The target is pyridoxine 5'-phosphate synthase from Terasakiella pusilla.

Target sequence: MTALSININKIALLRNQRENDVIDLADYAVQALEAGADGITVHPRPDERHVRFDDLSVLAEVIKTYRQKRSVELNVEGYPSEAFLEHVLKIAPDQVTLVPDPPEAKTSEFGWNVAQNAAFLTEVIGRLKAHGCRVSLFLDPDSSQLSPAAEVGADCVELHTGDFAQAYVQGRAQDEVHRYVQVALLARSYGLKVNAGHDLNKSNLKFLTSHIPWLHEVSIGHALIADCLSMGMVNCVRAYKGKMRRSMIQAAKSA

Starting minibinder sequence: MLKKVNLSPEEVKDIFEMLSLLGGEDISVPDFKGIDVSGFPDHFEKAIRFHVRRTEPEVVREVAEYFRKEGKEELAEVLLEYLEEYLASQ

Predicted starting complex, target first:
């Protein structure tokens, strides 16, 4: 069954707006895990506008403690600058998701050109895997980067789902999801696990996972955190997990 | 002489299954039936090379011999050509 990872960047953003203890990032991580989330995802940037590098050790301890109850994971995303790698290698999270945006970039809008960065990525991935990290590469939904991703030693690819999310709003999800199905299917030829993230929400998540039942993990941030403002973290995570269970039943009926 | 290979989805599945079985690796092979793969002309050649380079040479030769005994000489030749290509590059 597809794993659900909660991207808590937006909680850390809100926490940073005041120097008080009203918002406890670790407590929200624990709430998500207690509600059935399979992991926590964070993306520390050099400006620390939301998740700070000091949050990593706190969250790693949350994961380590909670892992005594069931299998859960910490995923750290970022551009692999030496500064990023220094923090991440020390923490050794369960998964590292590499993104191509330079540290000074404001947003992550596209996947790696793996072929053009092959030597760099091979070296970085080798270091991360030697420290026990599973490595995921952020890719556009384009089969041309799959062979390069496998050759540099990636364990996973994470497909950028922004175009799918837009198509879903426009009533074109059936056509657009076919592209993701094909890329996700071809990735299996290399033994690559397929993750997905970007603009996923409660509704489009069910559609996506029903069409790609072998999807390894989804990472969901903005829309889930917005839903939490109405529902609270526990109810929200349970709702998302419920959508994923129903999509797996639907995929089994279509098989 | 370099050999161009137009493997069917069934032939690709056979190769991956035998490499997985004899190599001890769990290579998940998707069912490509009903999927249009014509837009990916080089994908399976690259994928087979990728797995050949990561499989013990003697296991690749065992898989090739299996295909010869099954009357699938073309598959055996593909595997041995890709293995030779890799070993020559070491």
């Amino acid at each position: 069954m597809t794993a659900l990872s909660i991207n808590i960047n937006k909680i850390a953003l809100l926490r940073n707006q005041r120097e008080n203890d009203v918002i406890d990032l670790a407590d929200y991580a624990v709430q998500a895990l207690e509600a059935g989330a399979d992991g926590i995802t964070v993306h520390p940037r050099p400006d620390e506008r939301h998740v700070r590098f000091d949050d990593l050790s706190v969250l790693a301890e949350v994961i380590k403690t909670y892992r005594q109850k069931r299998s859960v994971e910490l995923n750290v995303e970022g551009y692999p600058s030496e500064a990023f790698l220094e923090h991440v290698l020390k923490i050794a999270p369960d998964q590292v998701t590499l993104v191509p945006d330079p540290p000074e970039a404001k947003t992550s809008e596209f996947g790696w050109n793996v072929a053009q960065n092959a030597a760099f990525l091979t070296e970085v991935i080798g270091r991360l895997k030697a420290h026990g990290c599973r490595v995921s590469l952020f890719l556009d939904p384009d089969s041309s980067q799959l062979s390069p991703a496998a050759e540099v030693g990636a364990d996973c690819v994470e497909l950028h789902t922004g175009d799918f999310a837009q198509a879903y709003v426009q009533g074109r999800a059936q056509d657009e999801v076919h592209r993701y199905v094909q890329v996700a299917l071809l990735a299996r030829s290399y033994g690559l696990k397929v993750n997905a993230g970007h603009d996923l929400n409660k509704s489009n998540l069910k559609f996506l996972t029903s069409h790609i039942p072998w999807l390894h993990e989804v990472s969901i941030g903005h829309a889930l955190i917005a839903d939490c403002l109405s529902m609270g973290m526990v109810n929200c995570v349970r709702a998302y997990k419920g959508k994923m269970r129903r999509s797996m039943i639907q995929a089994a009926k279509s098989a | 002489m370099l050999k161009k290979v137009n493997l069917s989805p069934e032939e690709v599945k056979d190769i991956f299954e035998m490499l997985s079985l004899l190599g001890g690796e769990d290579i998940s092979v998707p069912d490509f039936k009903g999927i249009d793969v014509s837009g990916f002309p080089d994908h399976f050649e690259k994928a087979i090379r990728f797995h050949v380079r990561r499989t013990e040479p003697e296991v690749v030769r065992e898989v090739a011999e299996y295909f010869r005994k099954e009357g699938k000489e073309e598959l055996a030749e593909v595997l041995l050509e890709y293995l030779e290509e890799y070993l020559a590059s070491q």

Nothing here was measured: all structures and effects on binding are computed predictions.

The first step is Phe40Met + Phe50Trp, both in the binder's second helix. Phe40 rests against target Ser143, Gln182 and Leu186, and Phe50 against target Ala150, Glu151 and Tyr190. Note that the pair weakens predicted affinity. The variant has no reliable placement on the target. A flexible methionine may replace a flat ring poorly, or tryptophan may be too bulky.

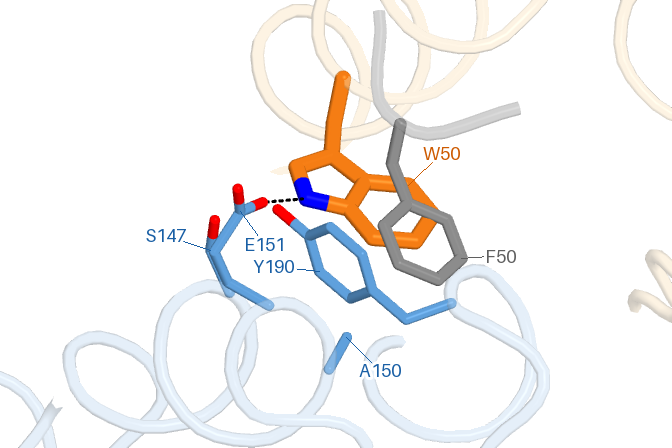
Phe50Trp is shown with the old side chain in gray, the new one in orange, and target Ser147, Ala150, Glu151 and Tyr190 in blue. These views use one predicted model apiece and draw its polar contacts as dashes; only those that persist from model to model count as bonds in the text.

The next step is Asp36Glu + Arg54Lys. Asp36, in the binder's loop, makes a backbone hydrogen bond to target Gln182, while Arg54 in the second helix has no stable partner. The substitutions leave modelled affinity about the same, and the parent sequence, the best design so far, is kept. Neither new residue holds a contact. Binder Phe32 and Phe40 lose some packing, but Ala47 gains a backbone hydrogen bond to target Tyr190, and these changes may offset each other.

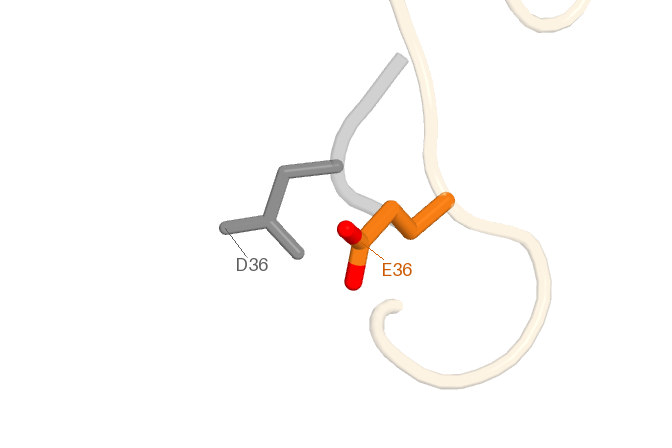
Asp36Glu is shown with the old binder overlaid on the new pose and no target residue near enough to draw.

Asp36Met + Arg53Asn alters the same loop position and a helical arginine that forms a salt bridge with target Glu151. Predicted binding is far worse than that of the parent sequence. No dependable pose emerges. Asparagine is short and uncharged, so loss of the salt bridge is a plausible cause, although the methionine may contribute.

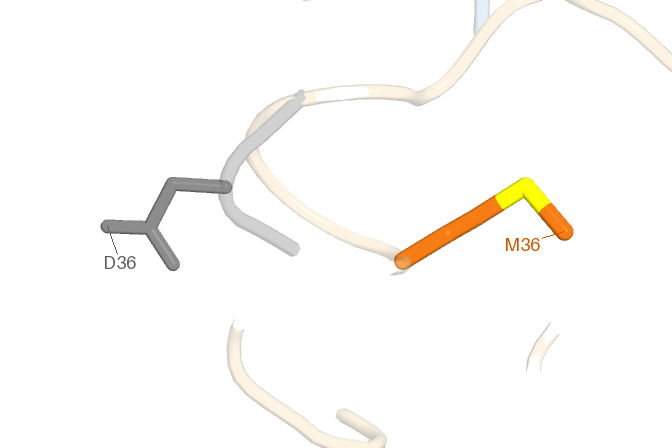
Asp36Met is shown with the variant overlaid on the earlier pose and no target residue near enough to draw.

Phe44His + Lys46Gly changes the second helix, where Phe44 lies against target Leu186 and Lys46 grazes target Ser147 and Tyr190. In a word, the prediction is worse. The variant's placement is uncertain. Histidine is a more polar partner for leucine, and glycine tends to destabilize helices, so either could be responsible.

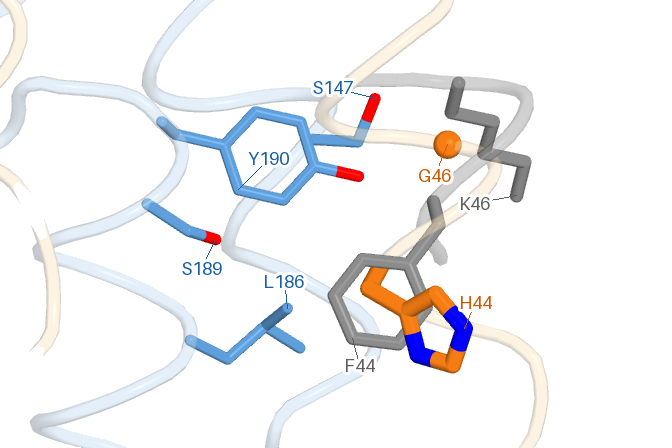
Phe44His + Lys46Gly is shown with target Ser147, Leu186, Ser189 and Tyr190.

Phe40Tyr + Pro41Ile adds a hydroxyl to the ring beside target Ser143, Gln182 and Leu186, and replaces a helical proline with no lasting target contact. Here predicted affinity improves greatly, and the variant becomes the parent sequence. Tyr40 keeps only Leu186, Ile41 makes no contact, and binder Phe44 now reaches target Ser189. The contacts hardly explain so large a gain. Replacing proline may help the helix seat itself, but the two substitutions are not separated.

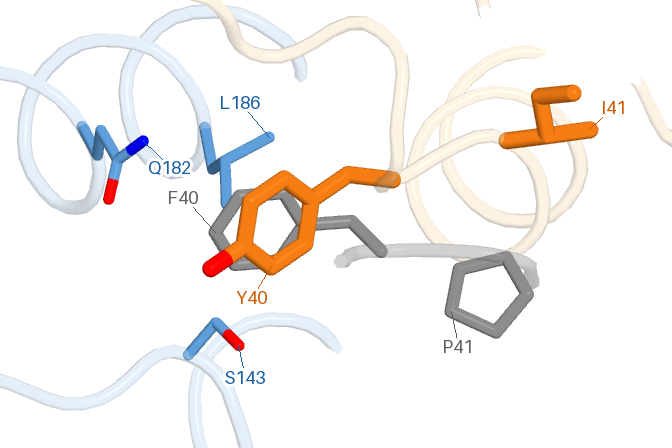
Phe40Tyr + Pro41Ile is shown with target Ser143, Gln182 and Leu186.

In this parent sequence, loop residue Ile27 leans on target Arg188 and helical His43 on target Leu186. Ile27Pro + His43Glu compromises computed affinity and is discarded. Pro27 only brushes target Ser189, while Glu43 meets target Ser143 and Leu186. Binder Ser28 and Phe44 gain packing, but a salt bridge that Arg54 makes to target Glu151 in the parent sequence disappears. A carboxylate probably suits the leucine less well than a ring does, and proline may constrain the loop.

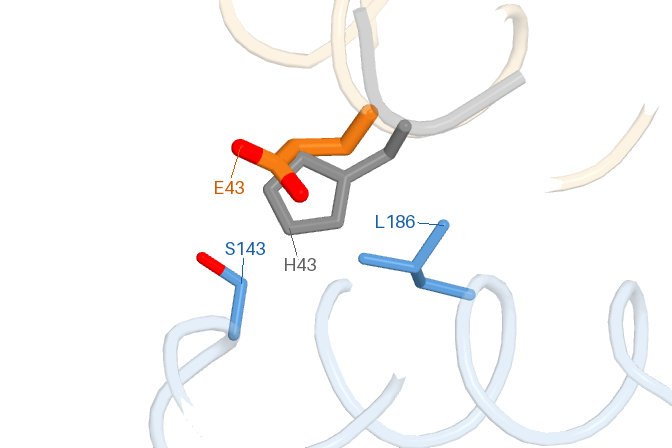
His43Glu is shown with target Ser143 and Leu186.

Ile35Tyr + Lys46Met replaces a loop residue touching target Val181 and the lysine at the edge of target Ser147 and Tyr190. Binding is expected to be much poorer than that of the parent sequence. Tyr35 reaches target His178 as well as Val181, and Met46 remains peripheral. Despite added packing by binder Ser28 and Phe44, Tyr40 loses target Leu186. The larger residue at 35 may gain its contact at the expense of a more central one.

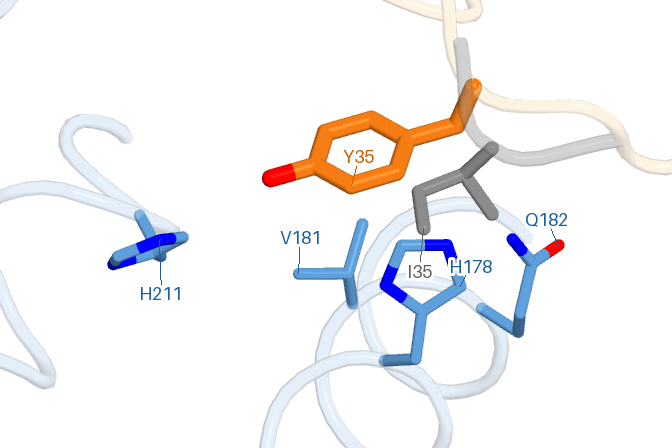
Ile35Tyr is shown with target His178, Val181, Gln182 and His211.

Ile35Lys + Asp36His + Phe50Met changes the binder residues that meet, respectively, target Val181, Gln182, and the patch of Ala150, Glu151 and Tyr190. The modelled result, in short, is worse. Met50 covers the same patch, but Lys35 and His36 both lose hold of the target. New hydrogen bonds from binder His43 and Arg54 apparently do not compensate. Lysine is probably a poor substitute for isoleucine against a nonpolar valine.

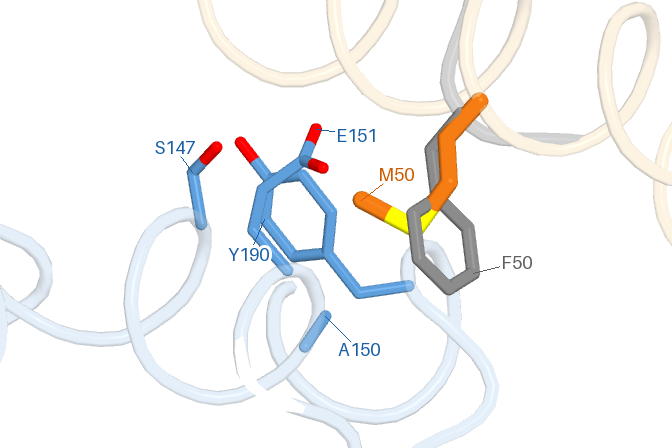
Phe50Met is shown with target Ser147, Ala150, Glu151 and Tyr190.

The next step is Pro30Trp + Lys33Gln + Lys46Leu. In the loop, Pro30 sits against target Trp214 and Lys33 skims target Ser254, while Lys46 again borders Ser147 and Tyr190 of the target. Note that predicted affinity falls sharply. Trp30 only grazes target Arg188, Gln33 has no partner, and Leu46 just reaches target Tyr190. The salt bridge from binder Arg54 is also lost. Proline may help shape the loop, and removing both lysines makes the binder more negative, which could matter near target Glu151.

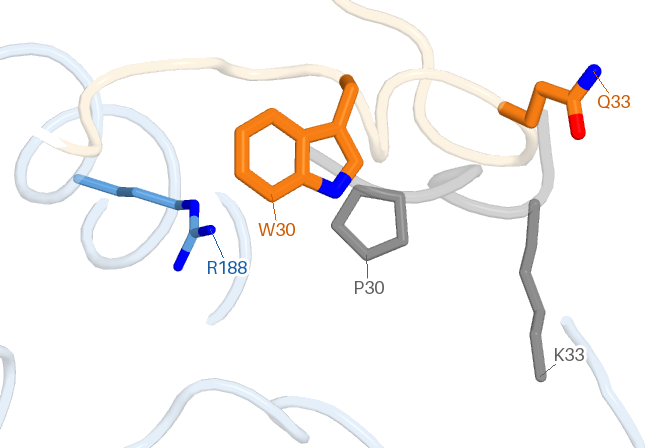
Pro30Trp + Lys33Gln is shown with target Arg188, the old binder overlaid on the new pose.

Ser28Glu + Asp36Asn + Tyr40Phe changes loop residues with backbone hydrogen bonds to target Arg188 and Gln182, respectively, and returns the ring on target Leu186 to phenylalanine. The substitutions boost predicted affinity, giving a new parent sequence. Glu28 touches Arg188 only lightly and Asn36 has no stable contact, while Phe40 packs against Gln182 and Leu186. Broader ring packing or attraction between glutamate and arginine may help. Evidently the tyrosine hydroxyl is dispensable in this background, which retains Ile41.

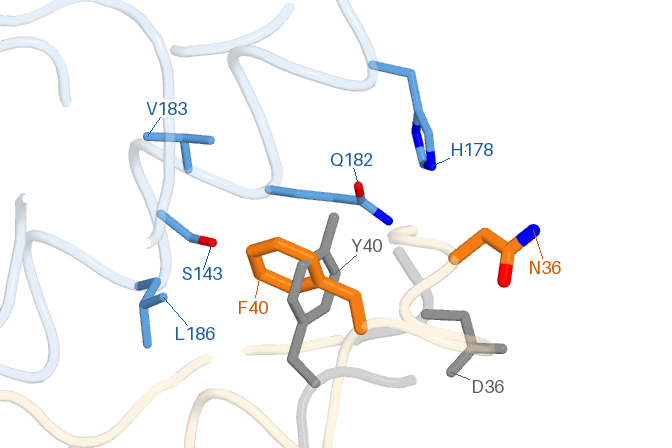
Tyr40Phe + Asp36Asn is shown with target Ser143, His178, Gln182, Val183 and Leu186, the old binder overlaid on the new pose.

Phe32Trp + Phe40Tyr enlarges the loop ring on target Leu185 and the helical ring on target Gln182 and Leu186. Computed binding is far weaker than that of the parent sequence. Tyr40 keeps the same partners, but Trp32 leaves Leu185 for target Ser189. Since tyrosine at 40 was tolerated earlier, the likelier cause is that tryptophan fits poorly against the leucine.

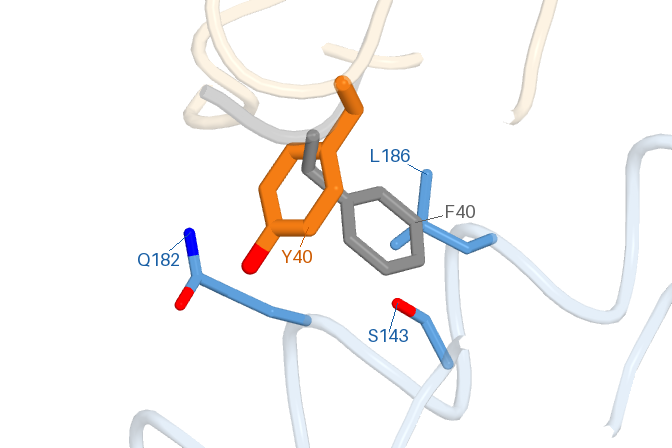
Phe40Tyr is shown with target Ser143, Gln182 and Leu186, the old binder overlaid on the new pose.

Asn36Arg + Phe50Trp replaces a loop residue with no firm contact and the ring on target Ala150, Glu151 and Tyr190. Put briefly, the prediction is much worse. Arg36 finds no partner, and Trp50 touches the same patch, but the binder shifts. Its Leu19 meets target Ser189, and its His51 no longer packs against target Tyr190. As in the first step, tryptophan may need more room than this patch offers.

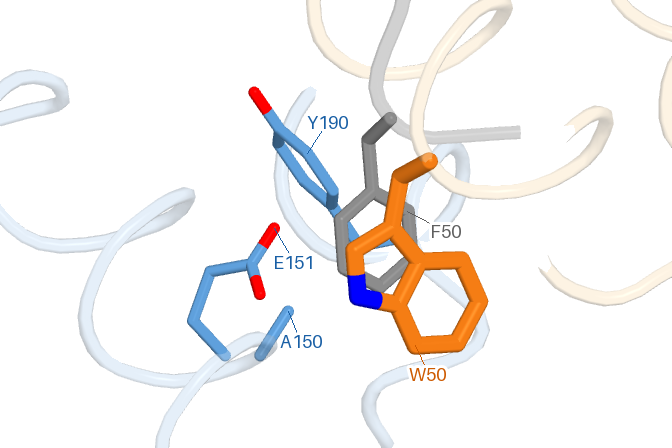
Phe50Trp is shown with target Ala150, Glu151 and Tyr190.

Ile27Met + Val52Ile changes a loop position and a helical position, neither of which holds a target contact in the current parent sequence. Here modelled affinity improves, and both substitutions are carried forward. Met27 reaches target Ser189 and Gly191, while Ile52 stays out of the interface. The longer, flexible methionine probably covers surface that isoleucine misses, although Ile52 could help within the binder.

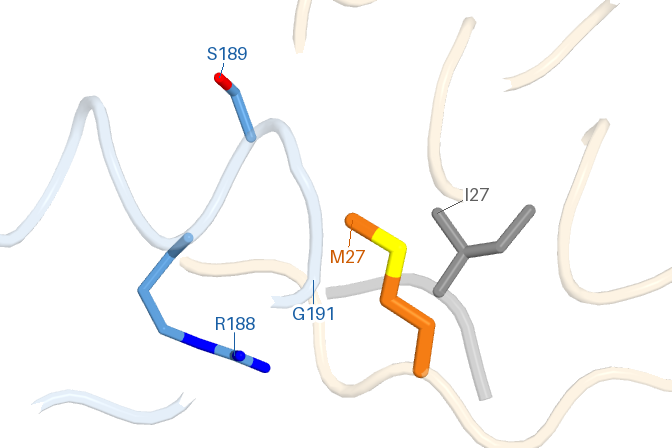
Ile27Met is shown with target Arg188, Ser189 and Gly191, the old binder overlaid on the new pose.

In Asp31Lys + Lys46Tyr + Arg53His, the original loop aspartate skims target Leu185, the lysine borders target Ser147 and Tyr190, and the arginine pairs with target Glu151. The substitutions severely compromise predicted affinity. The variant has no trustworthy pose. Histidine is shorter than arginine and mostly neutral, so, as with Arg53Asn, a lost salt bridge is a reasonable suspect.

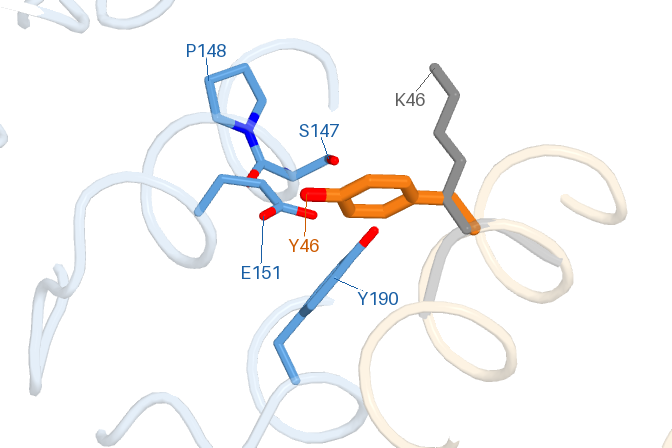
Lys46Tyr is shown with target Ser147, Pro148, Glu151 and Tyr190, the variant overlaid on the earlier pose.

Phe40Met + His43Tyr + His51Phe changes one face of the second helix. Phe40 covers target Leu186. His43 nestles among target Leu146, Leu186 and Tyr190, hydrogen bonding to Ser189 and the Leu186 backbone. His51 lies against target Tyr190 and bonds to the Ser189 backbone. Expected binding is far below that of the parent sequence. No reliable complex is obtained. Phenylalanine cannot supply the side-chain hydrogen bond at 51, and tyrosine at 43 probably places its polar group too far out.

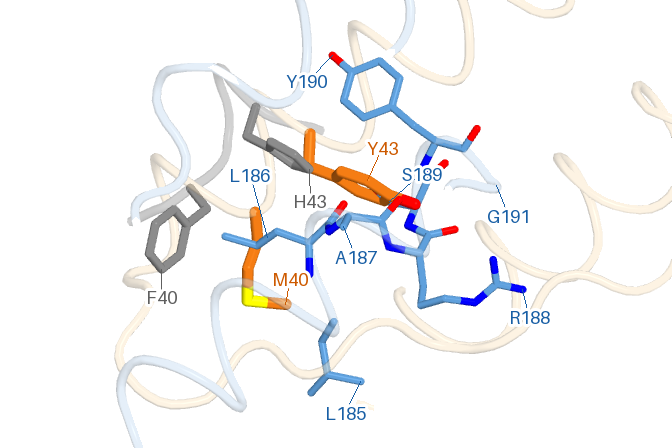
His43Tyr + Phe40Met is shown with target Leu185 through Gly191, the variant overlaid on the earlier pose.

Phe40Leu + His43Asp removes both rings that meet target Leu186 from these positions. In a word, the computed outcome is worse. Leu40 touches target Gln182 instead, and Asp43 keeps Leu186 but none of the histidine's hydrogen bonds. Binder Ile35, Asn36 and Phe44 gain contacts, while Met27, Glu28 and Pro30 lose some around target Arg188 and Ser189. Like glutamate, aspartate seems unable to combine packing and hydrogen bonding as histidine does.

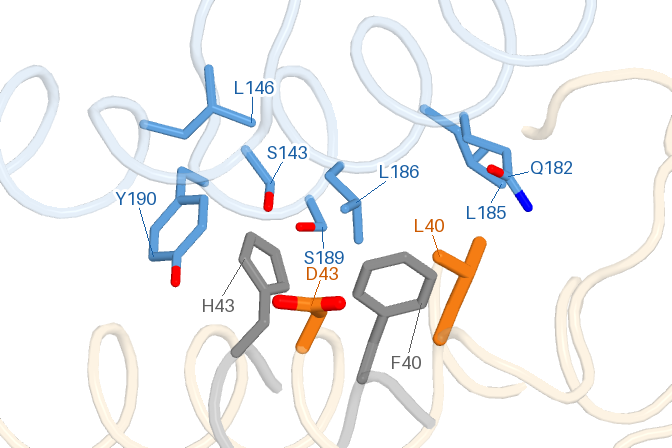
His43Asp + Phe40Leu is shown with target Ser143, Leu146, Gln182, Leu185, Leu186, Ser189 and Tyr190.

The best design carries Ile27Met + Ser28Glu + Asp36Asn + Pro41Ile + Val52Ile. Its interface is modelled with confidence, and its predicted binding is far better than that of the starting design.

Final sequence: MLKKVNLSPEEVKDIFEMLSLLGGEDMEVPDFKGINVSGFIDHFEKAIRFHIRRTEPEVVREVAEYFRKEGKEELAEVLLEYLEEYLASQ

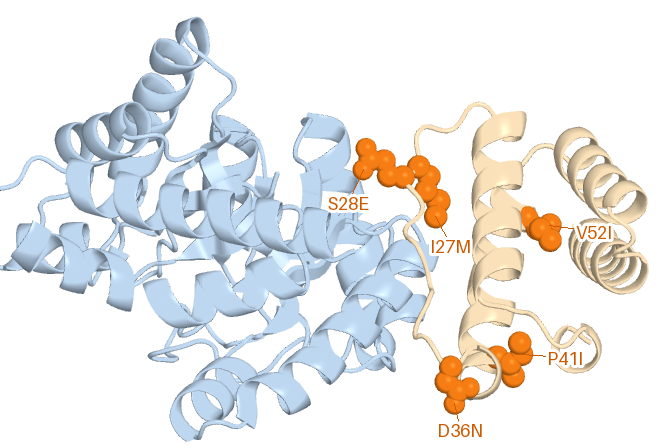
The final complex is shown with the target in pale blue, the binder in pale orange, and side chains that differ from the start as orange spheres.

The predictions favor a binder that covers target Leu185, Leu186, Ser189 and Tyr190 with well-fitted, largely nonpolar side chains. In the second helix, this means aromatic rings at 40 and 44 against Leu186, and small Ala47 and Phe50 against Tyr190. Histidines at 43 and 51 combine packing with hydrogen bonds around target Ser189, and arginines at 53 and 54 pair with target Glu151. From the binder's loop, Pro30, Phe32 and Ile35 cover target Leu185, the Glu28 backbone bonds to target Arg188, and Met27 extends to target Gly191. Phe16 in the first helix adds packing on target Ser189.

The predictions disfavor tryptophan at binder positions 30, 32 and 50, nonaromatic residues at 40, acids at 43, and loss of Arg53. Every variant lacking Lys46 also fares worse, despite that residue's marginal contacts. Because substitutions always come in groups, these preferences are inferences. Within that limit, the predictions favor keeping the central histidines, rings and salt bridges while refining the loop and the helical positions outside the interface.